Editing a Minibinder Against a DUF1064 Protein

The target was a DUF1064 domain-containing protein, possibly a single domain of it. Its site comprised two loop segments and the neighboring strands, with a mixture of hydrophobic and charged side chains. All structures were modelled, so every effect on binding is a prediction rather than a measurement.

Target sequence: MIRAMVEYAVKDSETIAKLEKLAEEQAPRRTELKAFLNIEDETWYIIKPVAVRSGVYKKKTRFHRPGEEYLEVETENYVIRAKKETVWIRQLHEFCKEHINKPIAFKKFRPEGKSYKVIIAVELEEETL

Starting binder, 85 residues: MPEFDEREFRRVKREVAREAERRGIDADAVLEAFDIFLEWLKADPYSEEEKRRRFRRFQAAVREHGHLLQSPEARAYFVEQIFEQ

Computed backbone of the complex, before any changes:
């Protein structure tokens, strides 16, 4: 027997928390494993970004600890990721956010006299590929 | 999946390495990924059934994607993806 539901805007914080947890549990799960792409200095890469994301590491490795934030760019075949504090990933993430499903090229390098690395990036025409 | 005592752990590692060699996959890379996997498996109270399920996923992922373990960062990411499912 189907019960009629009362429709309303949810304002209760407990109910909102439950709905957010349920949404996380029902979110489409990644069923395809993509290759992690290590970005080498002074090397041009051509990619087509399909999504940009942020997140928080849940486990410890020699590269990160739980609680550290990361930024990630998903391409057709790869994932590019680094800690959010990293300058070059912030720049790449911002650039790719504006170029979803468009071919781009980028190069990571250290500017003279700096302790950090940056990205130079360009949008490509499809025929260039 | 064998029980997770030290003797079985060493036996399973040898089997993982031999399987990687038979498939032409870098055995050291697979063993490093496996060490990360085991560390995470031990860090939280997983049931024996959950441990076996995750191990089966690890094995299948290595068979299908073992060529993607080319760097230490790639190995950590690989293991992370197994635990997200």

The binder's fourth helix lay across target L33, F36, T61, F63, V79 and R81, while its second helix and a following loop reached target K59. Each mutant was made from, and compared with, the best design so far, called the incumbent. Edits always refer to the binder.

The first mutant, Y77L, was predicted to be severely damaging. In the fourth helix, the tyrosine had rested against target F36, V79 and R81; with leucine, the binder could not be placed reliably. A broad ring probably covers this patch better than a shorter, branched chain.

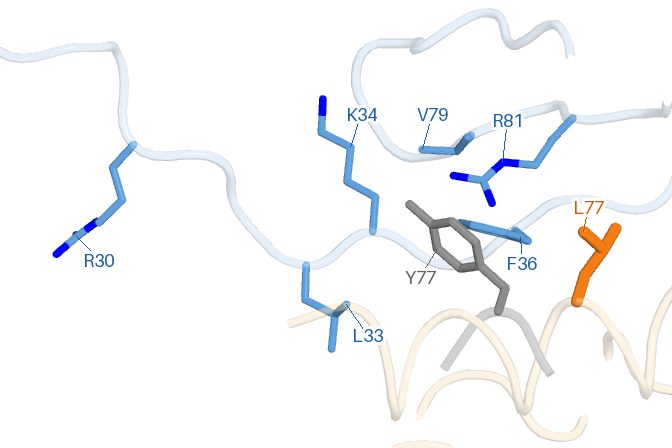
Y77L near target F36, V79 and R81, with the old side chain gray, the new one orange and target residues blue. The close-ups each come from a single predicted structure, whose polar contacts are dashed; the text counts only contacts that most of the models share.

E64R, H65Q and G66A together came out ahead in the prediction. At the end of the third helix, R64 formed a salt bridge with target E32, where glutamate had made no lasting contact. In the next loop, Q65 kept histidine's contact with target L33 and added hydrogen bonds to its backbone and to E32. A66 stayed clear of the target, while binder Y77 and Q81 gained contacts with target K34. Better polar pairing may explain the gain, though no edit was isolated. This mutant became the incumbent.

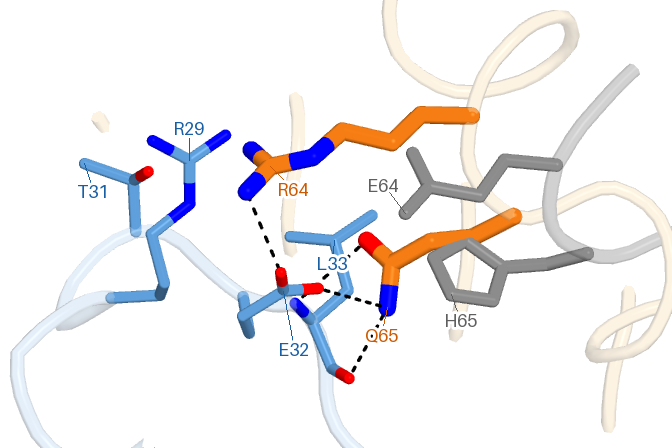
H65Q and E64R beside target T31, E32 and L33.

With A76D, E80D and Q85M, predicted binding was much weaker. D76 still touched target T61 and added a hydrogen bond to H64, D80 kept the salt bridge to target R81, and the terminal M85 met target R30. Other contacts disappeared, including binder R64's salt bridge, so the local gains may have disturbed the wider fit.

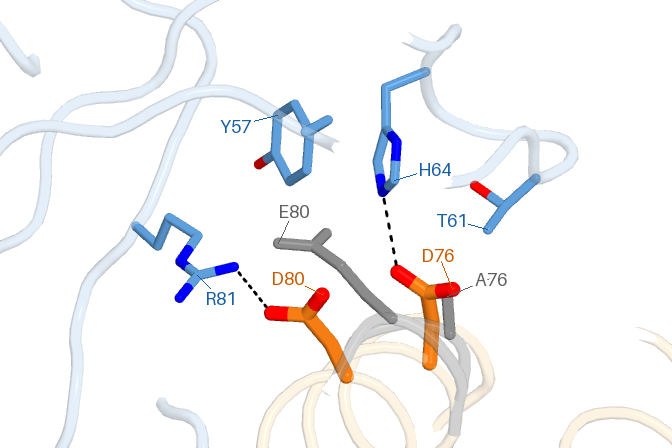
A76D and E80D with target T61, H64 and R81.

A76I was expected to enhance affinity. In the fourth helix, alanine had touched only target T61, whereas isoleucine also reached F63. The added hydrophobic packing apparently outweighed contacts lost by binder W40 and Y46 around target K59 to T61. The edit was carried forward.

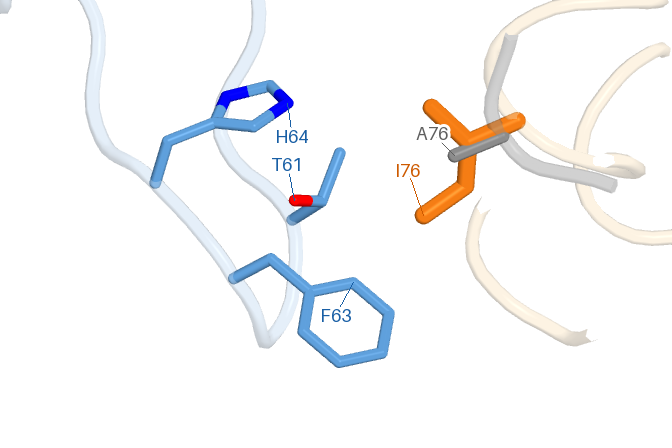
A76I beside target T61 and F63.

E73F came out behind in the prediction. Like glutamate, the ring lay against target F36 and F63 from the fourth helix, and it also reached Y57. However, hydrogen bonds from binder S71 to target N38 and from binder R64 to the target T31 backbone vanished, suggesting that the ring displaced its polar neighbors.

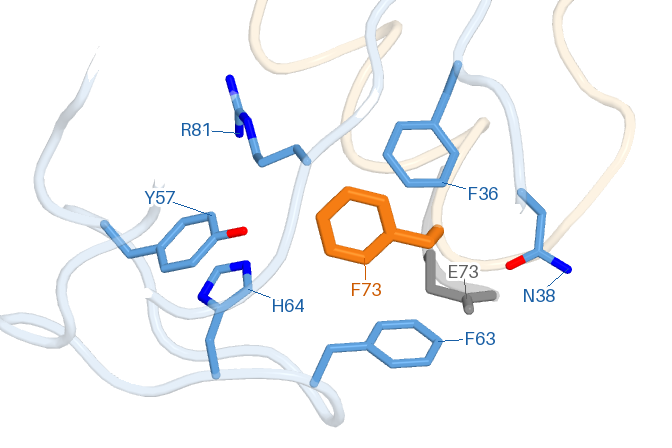
E73F among target F36, N38, Y57 and F63.

Combining Y77D, F78N and E80D greatly reduced predicted binding, and no dependable docking emerged. The edits removed the tyrosine ring and binder F78's contact with target L33, and shortened the acid facing target R81. Small polar groups were probably poor replacements for the rings.

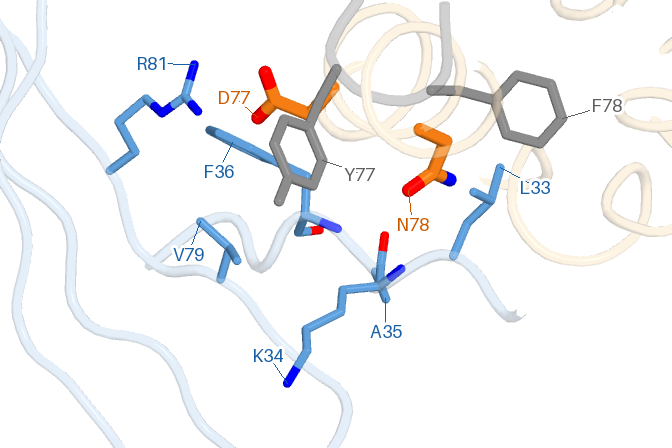
Y77D and F78N overlaid on the incumbent's pose, near target L33, F36 and V79.

Y46W, E80D and Q81E were predicted to be highly damaging, leaving the binding geometry uncertain. Loop residue Y46 had lacked a stable target contact, but binder Q81 had touched target L33 and hydrogen-bonded to the K34 backbone. Losing its amide, or shortening E80, could have contributed.

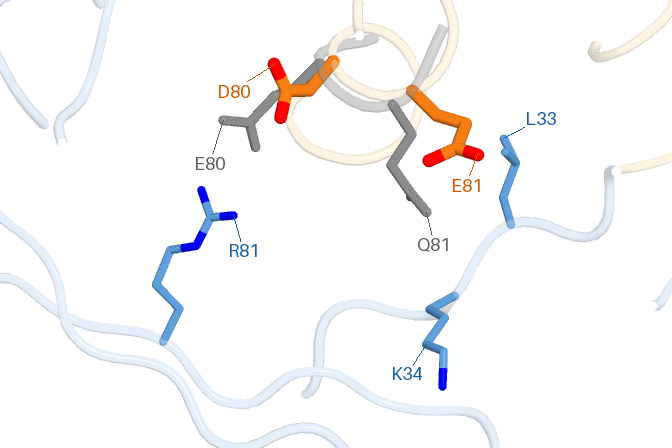
Q81E and E80D overlaid on the incumbent's pose, near target L33, K34 and R81.

E73Q with Y77K fell far behind in the prediction, with no trustworthy placement. Both original residues had touched target F36. Lysine removed the ring and would bring positive charge near target K34 and R81, a plausible cause, although the effect of Q73 could not be separated.

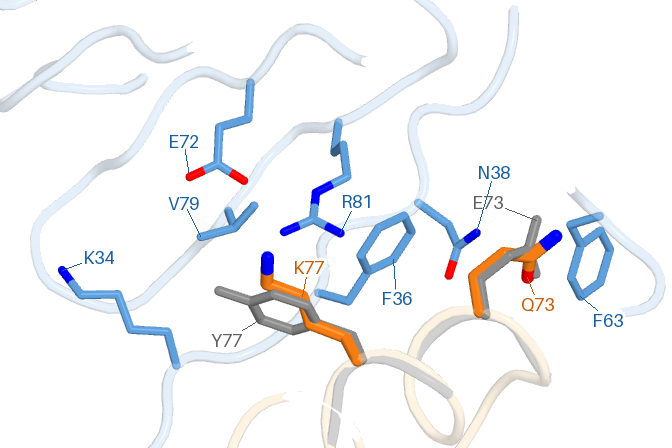
Y77K and E73Q overlaid on the incumbent's pose, near target K34, F36 and R81.

For P72Q with Q81N, predicted binding was sharply reduced and the complex was poorly defined. Proline, at the start of the fourth helix, had fitted against target R62 and F63. That packing may have suffered, or the shorter asparagine may have fallen short of the target K34 backbone.

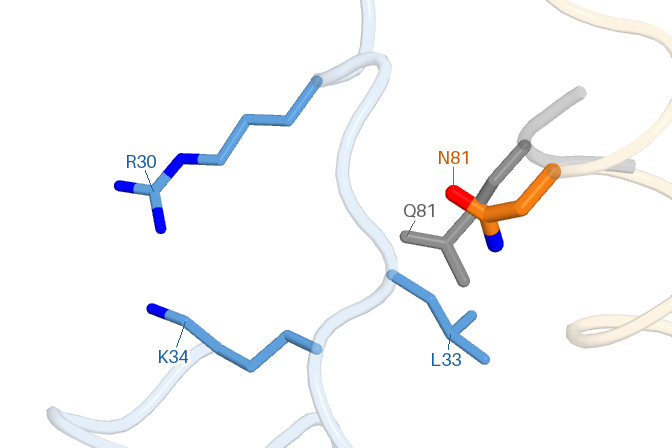
Q81N near target L33 and K34.

I76M was expected to reduce affinity. Methionine touched the same target residues, T61 and F63, so the contacts did not explain the loss. The stiffer, branched isoleucine may simply have fitted better.

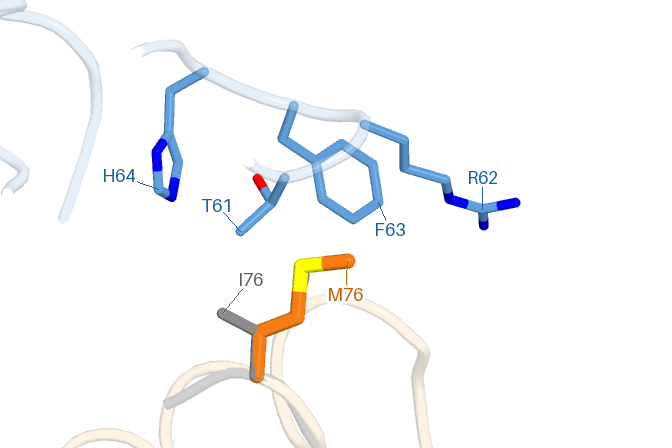
I76M beside target T61 and F63.

D44S with Q65Y was predicted to be tolerated, with essentially no change. Serine gave up the loop's salt bridge to target K59. Y65 still touched target L33 and hydrogen-bonded to E32, and binder R64 regained its salt bridge, but the backbone bonds to target L33 and K34 disappeared. Gains and losses may have cancelled, and the incumbent stayed.

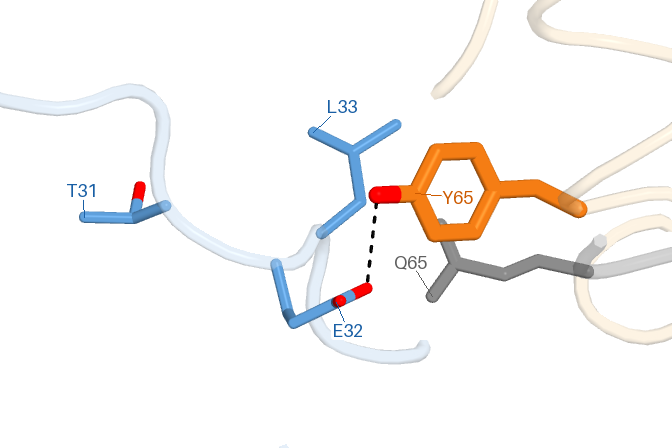
Q65Y beside target E32 and L33.

E80N alone made predicted binding far weaker, and the binder found no convincing position. Glutamate had formed a salt bridge from the fourth helix to target R81. Asparagine is shorter and neutral, so the loss of charge, reach or both was probably responsible.

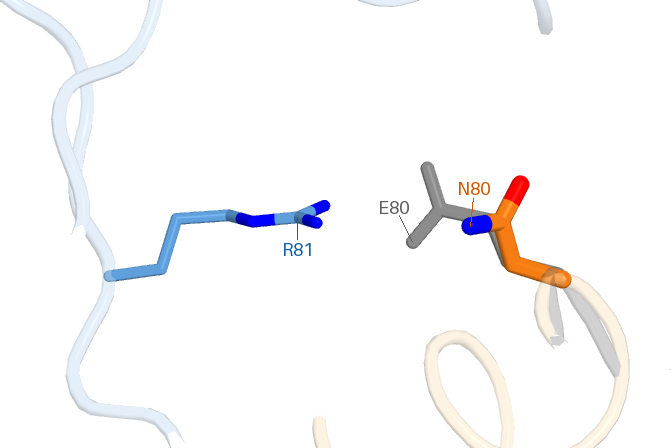
E80N overlaid on the incumbent's pose, near target R81.

Y46M, P72V and E73I were expected to reduce affinity greatly, and the arrangement of the partners was unresolved. Binder P72 and E73 had both rested on target F63. Proline and glutamate suit the first turn of a helix, so two beta-branched replacements may have distorted it.

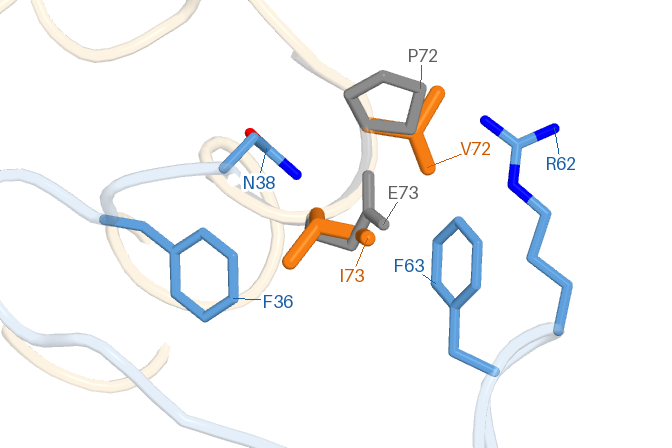
E73I and P72V overlaid on the incumbent's pose, near target F36, R62 and F63.

With R57Q and Y77F, predicted binding was weaker. Position 57, in the third helix, made no persistent target contact either way. F77 retained target F36, V79 and R81 but lost K34, and binder R64 and Q65 each lost a contact. The tyrosine hydroxyl may matter, though R57Q could have contributed.

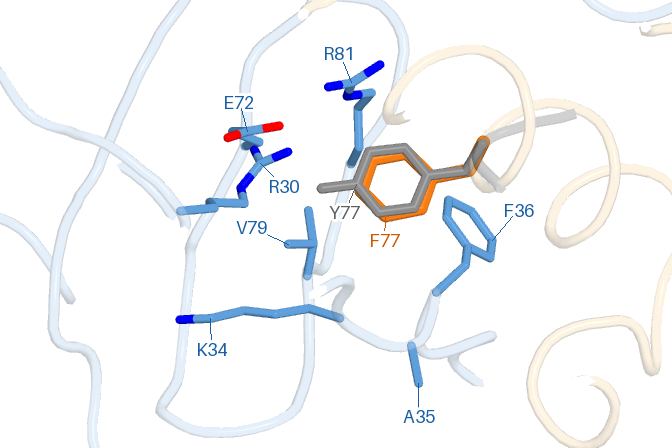
Y77F near target K34, F36, V79 and R81.

D44A, Q65K and E80R came out far behind in the prediction, without a credible bound structure. They removed the acids paired with target K59 and R81, along with the amide bonded to the target L33 backbone. An arginine facing target R81 would probably be repelled as well.

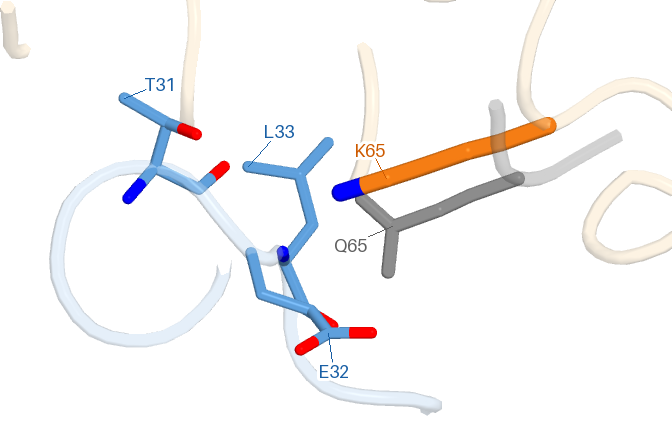
Q65K overlaid on the incumbent's pose, near target E32 and L33.

R57H with Q70N was predicted to be advantageous. H57 remained away from the target, loop residue N70 only grazed target F36, and binder Q65 lost its packing against target E32. These contacts did not account for the improvement. Both edits entered the incumbent.

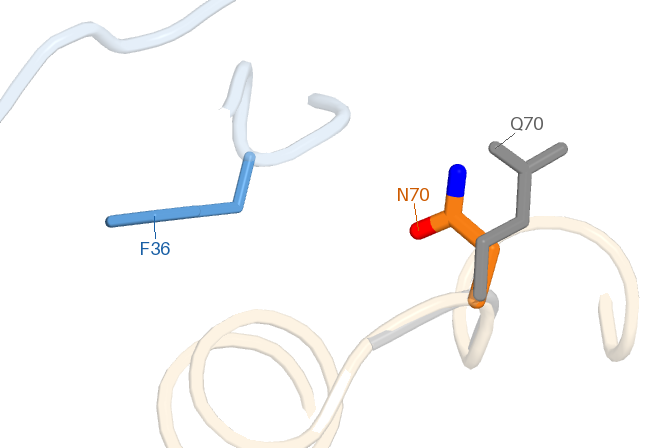
Q70N near target F36.

E73L was predicted to be strongly damaging. Leucine preserved the contacts with target F36 and F63, but binder Y77 lost target K34, and the bond from binder S71 to target N38 broke, as it had with E73F. Despite its aromatic neighbors, this position seemed to need a polar tip.

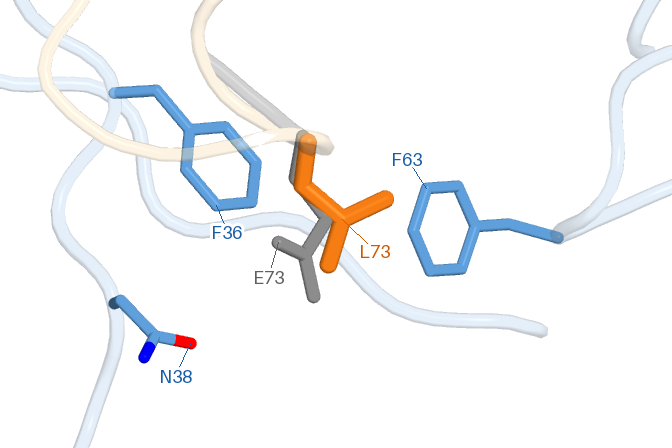
E73L among target F36, N38 and F63.

D44N, Y77F and E80R left predicted binding much reduced and the docking indeterminate. The acidic partners of target K59 and R81 were gone, as was the tyrosine hydroxyl. Repulsion between binder R80 and target R81 was again a likely contributor.

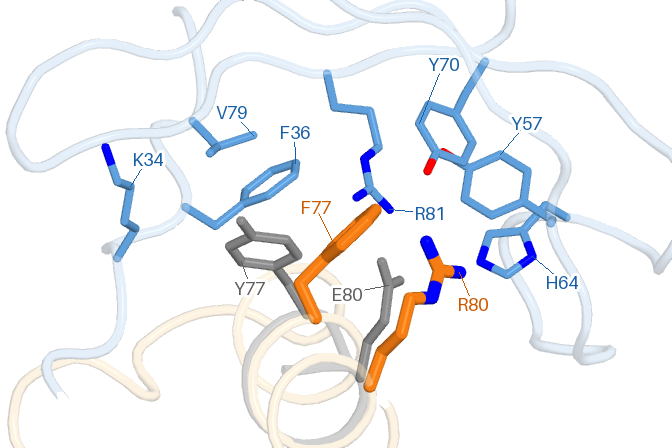
Y77F and E80R overlaid on the incumbent's pose, near target F36, V79 and R81.

The best design overall carried R57H, E64R, H65Q, G66A, Q70N and A76I. Its interface was modelled with confidence, and its predicted binding was far stronger than at the start.

Final binder sequence: MPEFDEREFRRVKREVAREAERRGIDADAVLEAFDIFLEWLKADPYSEEEKRRRFRHFQAAVRRQAHLLNSPEARIYFVEQIFEQ

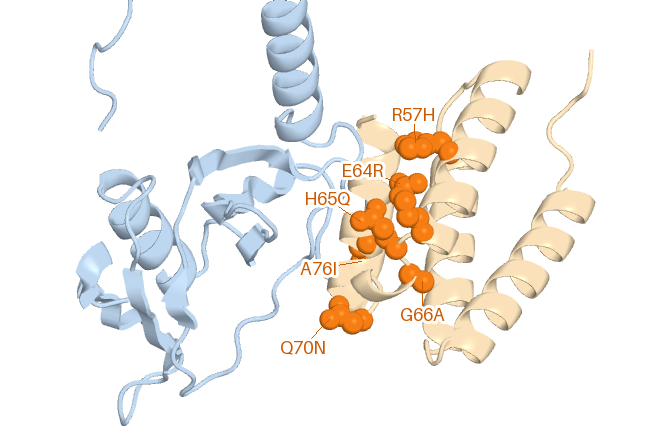
The whole final complex, with the target pale blue, the binder pale orange and side chains that differ from the start as orange spheres.

For this target, the predictions favor an interface carried by the binder's fourth helix: tyrosine at 77 over target F36, V79 and R81, glutamate at 80 paired with target R81, isoleucine at 76 against target T61 and F63, and glutamate at 73 beside target F36 and F63. They also support keeping binder P72 on target F63, and F78 and Q81 on target L33, although these were changed only in combinations. Around that core, a hydrogen-bonding side chain at 65 appears to suit target E32, and binder S71 suits target N38. The salt bridge from binder D44 to target K59 seems less critical.

The predictions argue against nonaromatic residues at 77, hydrophobic replacements at 73, methionine in place of isoleucine at 76, and neutral or positive residues at 80. Shortening 80 to aspartate also fared badly, though always alongside other edits. A new contact is best judged together with what it costs elsewhere in the interface.